# Reading a nanobody interface with a DUF1801 protein, swap by swap

The target is a DUF1801 domain-containing protein from Bacillales.

Target sequence: MNQQVTDYIQNITNESQVEVCKRIRQLIHENIPNVEEQVKYKQAFYSILGKQVCVYFPAKDWINVTLFQAANLEAPAGFFEKSDHADRKTIKIRNGKEFDFDVLAGLFKKLGEAQ

The site combines two loop stretches, both carrying acidic residues, with a neighbouring helical surface. The binder is a nanobody (VHH).

Starting design: QVQLVESGGGLVQPGGSLRLSCAASGFTAEEIRNYKMGWFRQAPGQGLEAVAAIHIVIDYSYYADSVKGRFTISRDNSKNTLYLQMNSLRAEDTAVYYCAAGKVKGSRRPRDFQYWGQGTLVTVSS

The predicted pose of the binder on its target:
């Protein structure tokens, strides 16, 4: 676990967003073997062998999660944000709204398997 | 119009195995891809406990810690049937087992599932 990512998460002012980011971080390490984490571009940044896999950051009213190399990922309807770019997928985890972290875990597992 | 029907319960010795089935009807093939399906159980005097679940489109499975390594959830897409293979059964696995389905929302709580079967009894006893 990288201390800079720990500090990045702990410096988030919204406590519910701190807990969501801790959950996302746990799911990444559980489902993507050999992932490297750092803070880059003001984001929690994850890569395997120099290739970015995903990032997340706290926006004002949601946690933004972007998956890369994601053209072939499928999810239930409405889980991904609408995008014109097929090779990455964006998920918004909105404050105070229900969110299915098991779907996110499954997506991380698929990304790990594709490496 | 959605119906879930469990089968395969019964009496089994400790250490034995059972396979539960859940036949799902009233879904189109496209509709069911937006659902998660799972098994819950309720022992006498206890609340519902999530046992295992599967998210159909991403093919991701969850297991309660108490059953990991012993139970396997699976699905036959051609028959719209959910299975729970239960191995190395113990007395504490005795419960009514319910099949459930819900749209992707929330987590593994009973209230996150909109459709329920009527249950099948599993008794693990000498």
């Amino acid at each position: 676990m990288n201390q800079q990512v720990t500090d990045y998460i702990q410096n988030i002012t919204n406590e519910s967003q701190v807990e969501v980011c801790k959950r996302i971080r746990q799911l990444i390490h559980e489902n993507i073997p050999n992932v490297e984490e750092q803070v880059k571009y003001k984001q929690a940044f994850y890569s395997i062998l120099g290739k970015q896999v995903c990032v997340y950051f706290p926006a004002k009213d949601w946690i933004n999660v972007t998956l890369f190399q994601a053209a072939n990922l499928e999810a239930p309807a409405g889980f991904f944000e609408k995008s014109d770019h097929a090779d990455r997928k964006t998920i918004k985890i909105r404050n105070g709204k229900e969110f299915d972290f098991d779907v996110l875990a499954g997506l991380f597992k698929k990304l790990g398997e594709a490496q | 119009q959605v119906q879930l029907v469990e089968s395969g319960g019964g009496l089994v010795q400790p250490g034995g195995s059972l396979r539960l089935s859940c036949a799902a009807s009233g879904f189109t093939a496209e509709e069911i891809r937006n659902y998660k399906m799972g098994w819950f159980r309720q022992a006498p005097g206890q609340g519902l406990e999530a046992v295992a679940a599967i998210h159909i489109v991403i093919d991701y499975s969850y297991y309660a810690d108490s059953v990991k390594g012993r139970f396997t959830i699976s699905r036959d897409n051609s028959k719209n049937t959910l299975y729970l293979q239960m191995n190395s059964l113990r007395a504490e696995d005795t419960a009514v087992y319910y099949c459930a389905a819900g749209k992707v929302k929330g987590s593994r709580r009973p209230r996150d599932f909109q459709y329920w079967g009527q249950g099948t009894l599993v008794t693990v006893s000498s």

On the target, the loops span E74 to A77 and E98 to D100, and the main helical stretch runs from D102 to K110. Residues are numbered sequentially along each chain, without an antibody numbering scheme. All structures and binding outcomes here are computed predictions, and none is measured. Each round alters the working design, the best one so far.

## Round 1: V104P

Q: The binder's V104, in CDR3, rests against target P76 and D100. Which way does predicted affinity move with V104P?

A: Downward, so the starting design stays. Proline receives no reliable placement, leaving its contacts unknown. Its ring restricts the backbone, which may be awkward with the rest of the interface as it stands.

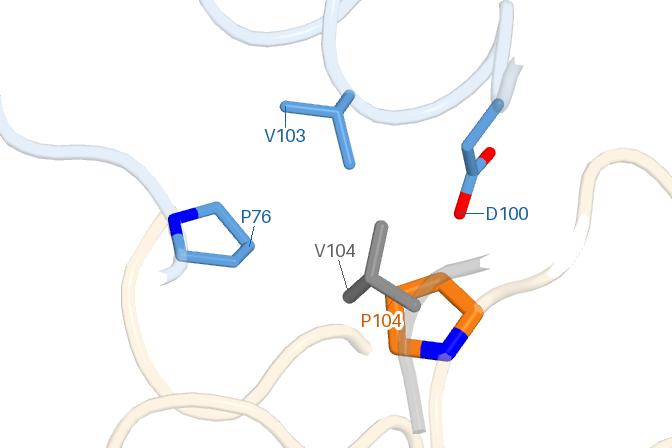
V104P beside target P76, D100 and V103, with the old side chain in gray, the new one in orange and target residues in blue. Here and below, any dashes link polar atoms that lie close in one sampled model; a bond that most other predictions lack is treated as absent in the text.

## Round 2: V57W

Q: In CDR2, the binder's V57 lies against target A75 and P76. How should V57W rank against the working design in predicted binding?

A: Far below it, and the swap is dropped. No trustworthy pose emerges. Tryptophan's double ring is probably too bulky for the space beside this target loop.

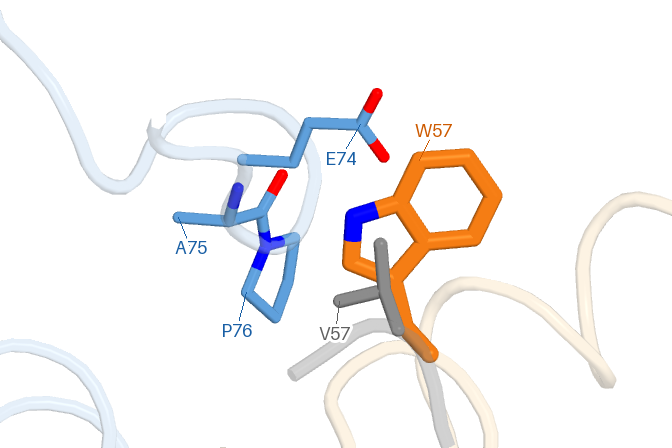
V57W with target E74, A75 and P76.

## Round 3: I58N

Q: The binder's I58, also in CDR2, touches target V103. Does I58N tighten or loosen the modelled complex?

A: It loosens it greatly, so I58 stays. The variant cannot be placed with confidence. A polar amide is likely a poor substitute for isoleucine against a valine, whose side chain offers no hydrogen bond partner.

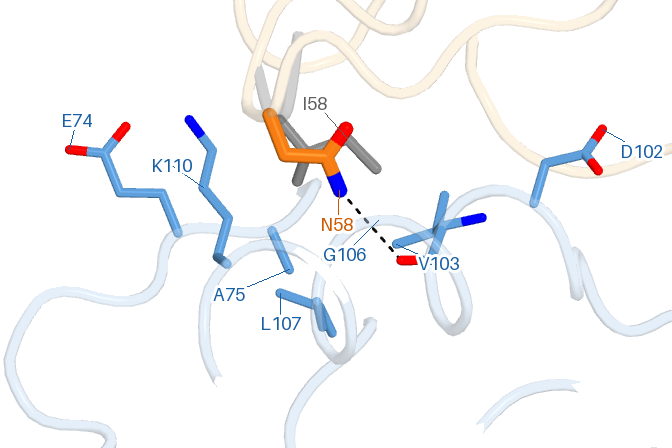
I58N with target residues including V103, G106 and L107.

## Round 4: R108S

Q: From CDR3, the binder's R108 forms a salt bridge with target D102. Where does R108S take the predicted affinity?

A: Sharply downward, and arginine is retained. The new pose is uncertain, but serine is short and neutral, so losing the charge pair is a plausible cause.

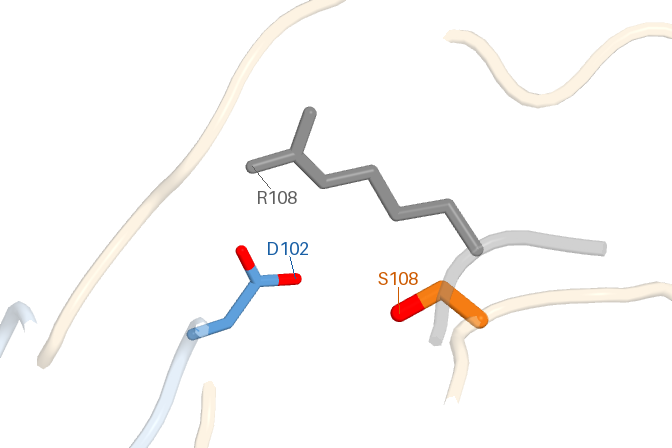
R108S with target D102.

## Round 5: G106R

Q: The binder's G106, in CDR3, only grazes target E98, F99 and D100. Where should G106R rank in computed binding?

A: Far below the working design, which stands. There is no dependable pose to inspect. Although arginine looks suited to an acidic loop, this position may need glycine's small size or backbone freedom.

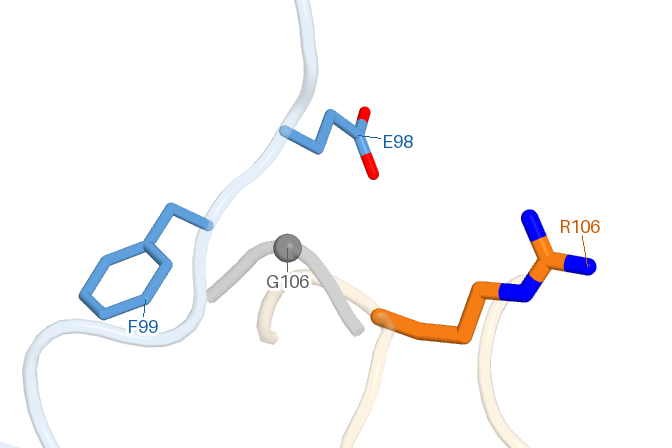
G106R with target E98 and F99.

## Round 6: V57I+V104P

Q: The binder's V57 meets target A75 and P76, while its V104 meets target P76 and D100. Does V57I+V104P tighten or loosen the modelled complex?

A: It tightens it greatly, and both swaps enter the working design. I57 keeps the old contacts and reaches target E74. P104 likewise keeps its predecessor's contacts and adds target V103. Next door, the binder's K105 gains a backbone-to-backbone hydrogen bond with target F99.

Since V104P alone ranks lower, isoleucine makes the difference when proline is present. Its extra carbon may fill space that tryptophan overfills. V57I is not tested alone, so whether proline now helps or is merely tolerated remains open.

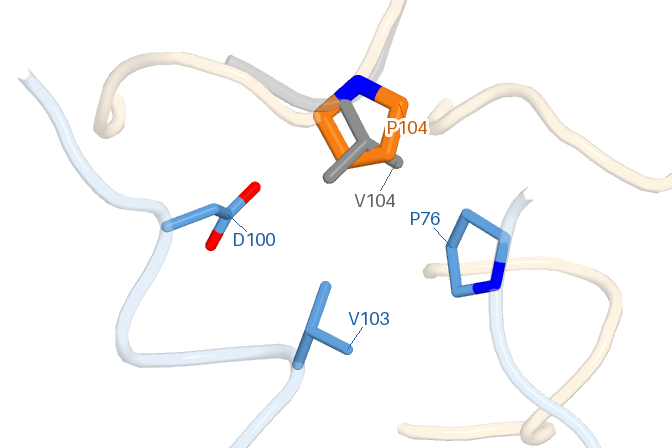
V104P with target P76, D100 and V103.

## Round 7: Y60R

Q: In CDR2, the binder's Y60 lies across target D102, A105, G106 and K109. Which way does predicted affinity move with Y60R?

A: Steeply downward, so tyrosine stays. Arginine still touches target A105 and G106 and adds a hydrogen bond to target N31, but leaves D102 and K109. A broad ring probably covers this helix better than a flexible, charged chain.

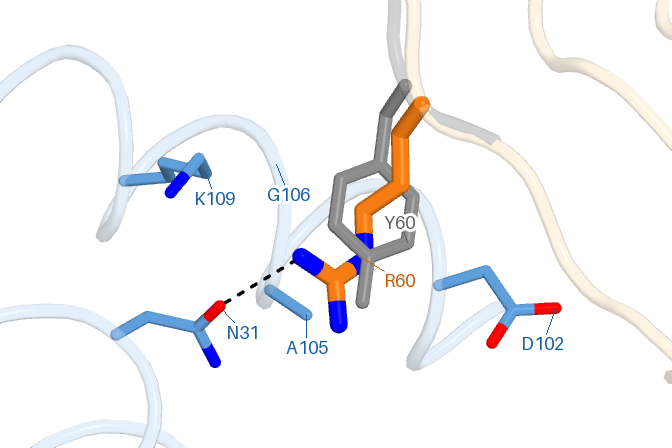
Y60R with target N31, D102, A105, G106 and K109.

## Round 8: G106N+D112R

Q: The binder's G106 skims target E98 to D100, and its D112, also in CDR3, sits near the like charge of E98. How should G106N+D112R rank in predicted binding?

A: Far below the working design, and neither swap is kept. The complex has no convincing pose. Reversing the charge near E98 seems chemically reasonable, so suspicion falls on losing glycine, as in round 5, but the two effects cannot be separated.

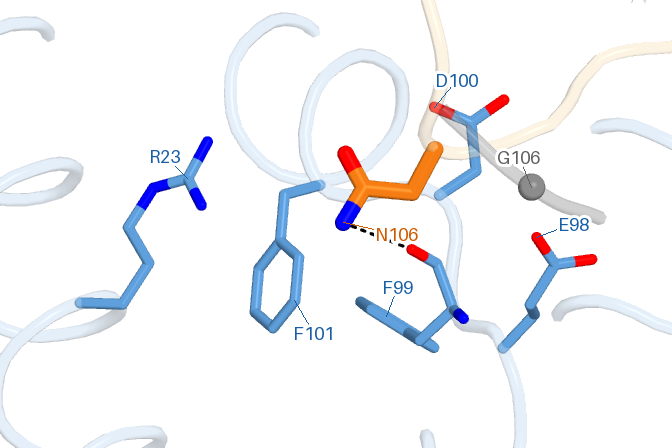
G106N with target R23, E98, F99, D100 and F101.

## Round 9: S107Y

Q: The binder's S107, in CDR3, makes no consistent contact with the target. Does S107Y tighten or loosen the computed complex?

A: It loosens it greatly, and serine remains. With no reliable pose, contacts cannot explain this. A large ring might disturb the shape of CDR3 next to the salt-bridging R108.

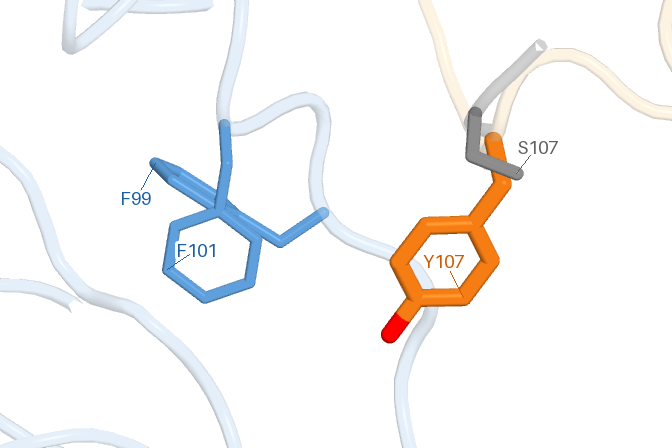
S107Y with target F99 and F101.

## Round 10: N34M+R109V

Q: In CDR1, the binder's N34 touches target P76 and A77 and hydrogen bonds to the A77 backbone. Its R109, in CDR3, forms a salt bridge with target E98. Where does N34M+R109V send the expected affinity?

A: Far downward, so both swaps are dropped. M34 touches only P76, and V109 has no lasting target contact. The binder's K36 loses its salt bridge with target D100, and its H55 loses both a hydrogen bond and packing there, although its Y62 gains contact with target D102. Stripping out polar links likely accounts for the fall, but neither swap can be blamed alone.

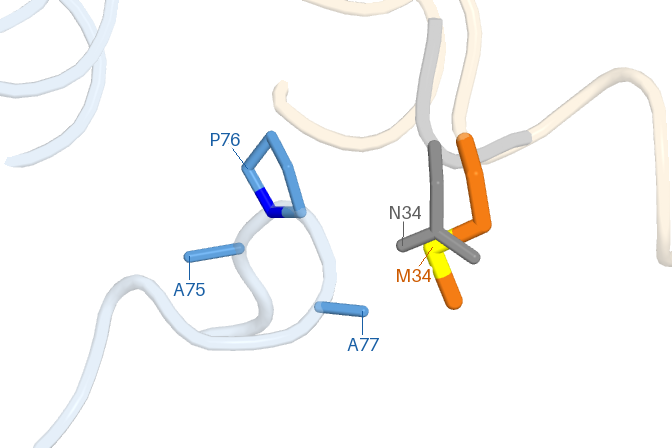
N34M with target A75, P76 and A77.

## Round 11: P104N

Q: The binder's P104 nestles against target P76, D100 and V103. How should P104N rank against the working design in modelled binding?

A: Below it, so proline stays. Asparagine merely brushes D100. The binder's H55 stops packing against target D100 and D102, while its Y62 picks up D102. The patch formed by P76 and V103 seems to prefer a compact nonpolar partner.

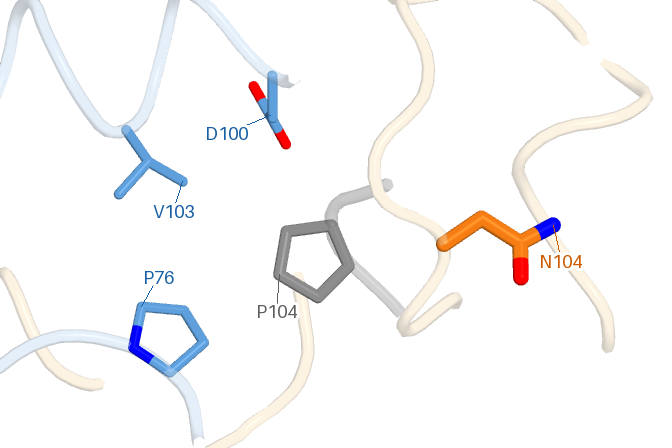
P104N with target P76, D100 and V103.

## Round 12: D112Y

Q: The binder's D112 holds a negative charge close to target E98. Does D112Y tighten or loosen the modelled complex?

A: It tightens it, and Y112 joins the working design. Tyrosine lies against E98 and hydrogen bonds to it. The binder's Y62 gains contact with target D102, while its R109 gives up the salt bridge with E98. Replacing repulsion with a neutral hydrogen bond donor apparently outweighs that loss.

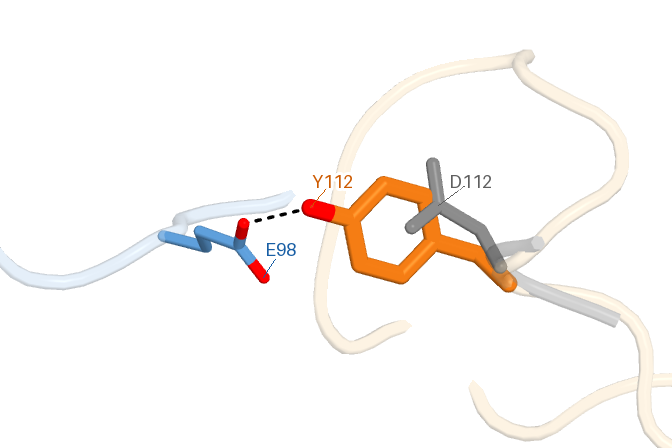
D112Y with target E98.

## Round 13: P104E+S107T

Q: The binder's P104 contacts target P76, D100 and V103, and its S107 now just brushes target F99. Which way does predicted affinity move with P104E+S107T?

A: Sharply downward, and the pair is discarded. E104 finds no stable contact, and T107 only grazes target F99 and D100. Packing also disappears between binder N34 and target A77, and between binder H55 and target D100 and D102. Glutamate may be repelled by D100 while giving up proline's nonpolar fit, though threonine could contribute too.

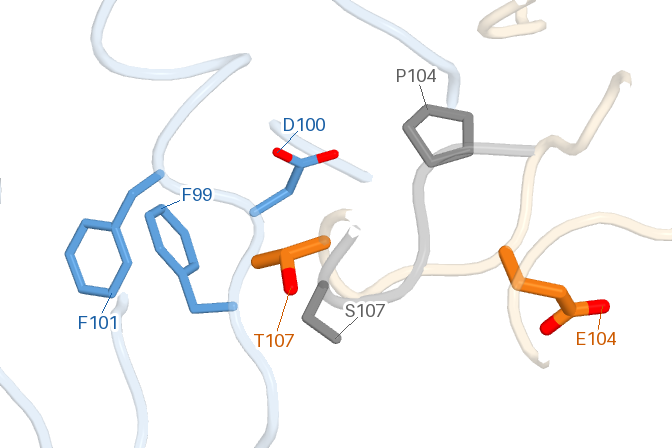
P104E+S107T with target F99, D100 and F101, the old binder laid onto the new pose.

## Round 14: G106M

Q: The binder's G106 still lightly touches target E98, F99 and D100. Where should G106M rank in predicted binding?

A: Far below the working design, so glycine stays. The variant's placement is unreliable. Charged, polar and nonpolar replacements have now all fared badly, the polar one in a pair, suggesting that the loop has little tolerance for a side chain here.

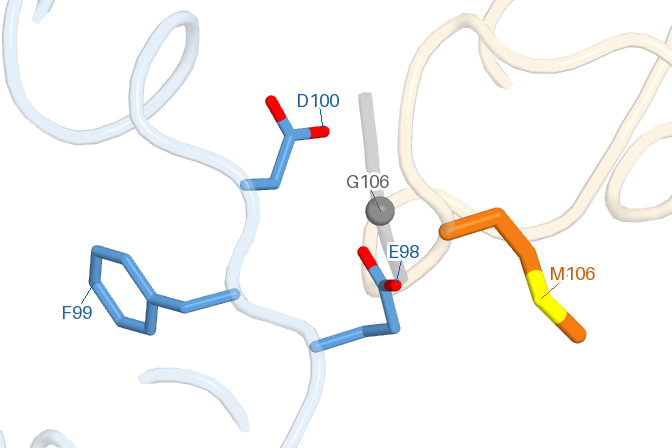
G106M with target E98, F99 and D100.

## Round 15: H55I

Q: In CDR2, the binder's H55 hydrogen bonds to target D100 and presses against D100, D102 and V103. Does H55I tighten or loosen the computed complex?

A: It tightens it, and I55 is carried forward. Isoleucine keeps D102 and V103 but lets go of D100. No added contact explains the gain. A branched hydrocarbon may suit V103 better, and may cost less to remove from water than histidine.

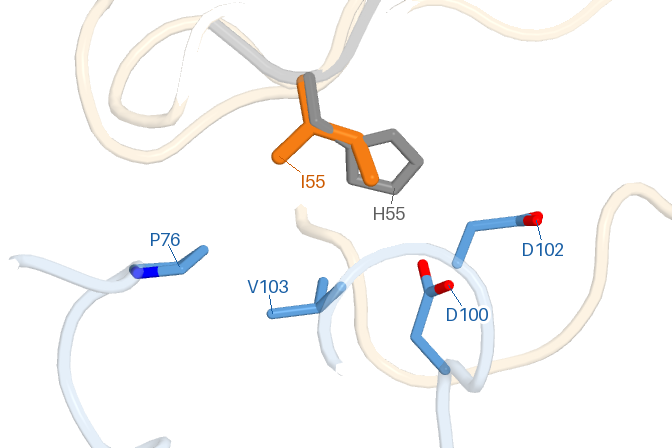
H55I with target P76, D100, D102 and V103.

## Round 16: Y60R

Q: With I55 and Y112 in place, the binder's Y60 still covers target D102, A105, G106 and K109. Where does Y60R move the predicted affinity in this setting?

A: Downward, and tyrosine is kept. Arginine again hydrogen bonds to target N31 and retains target A105 and G106. As in round 7, the new bond seems not to repay the lost coverage of the helix.

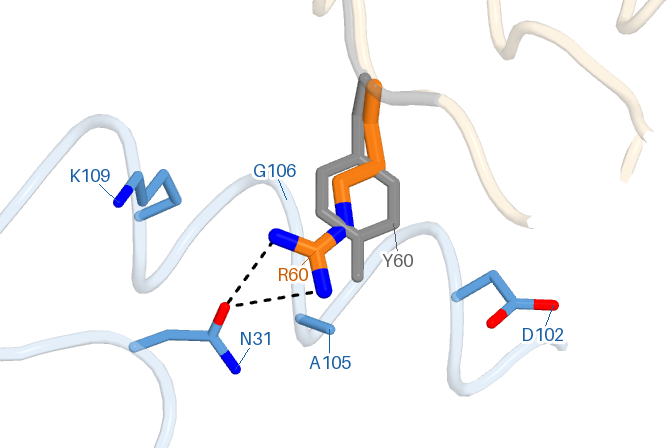
Y60R with target N31, D102, A105, G106 and K109.

## The resulting design

The best design carries H55I+V57I+V104P+D112Y. It ranks far above the start in predicted binding, and its interface is modelled with confidence.

Final sequence: QVQLVESGGGLVQPGGSLRLSCAASGFTAEEIRNYKMGWFRQAPGQGLEAVAAIIIIIDYSYYADSVKGRFTISRDNSKNTLYLQMNSLRAEDTAVYYCAAGKPKGSRRPRYFQYWGQGTLVTVSS

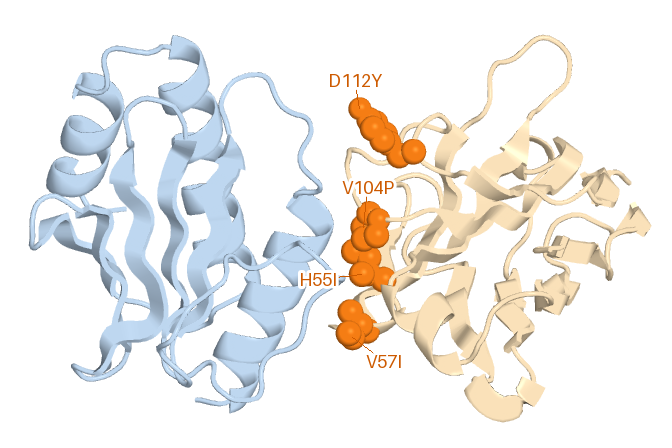
The whole final complex, with the target in pale blue, the binder in pale orange and side chains that differ from the start as orange spheres.

## What this target wants from a binder

The predictions favor a centre of medium-sized nonpolar side chains. The binder's I55, I57, I58 and P104 cover the surface around target P76 and V103, while its aromatic Y60 lies along the helix.

Around that centre, they favor polar partners for the target's acids. Binder R108 pairs with target D102, and binder Y112 hydrogen bonds to target E98. The binder's R33 and K36 form salt bridges with target E74 and D100 respectively, though no swap tests either. Binder N34, changed only as part of a pair, holds the backbone of target A77.

On the binder, the predictions argue against a very large ring at 57, polar residues at 58 or 104, arginine at 60, a short neutral residue at 108 and a negative charge at 112. They also favor leaving its G106 and S107 small, probably because residues that hardly meet the target can still set the shape of the loop that does.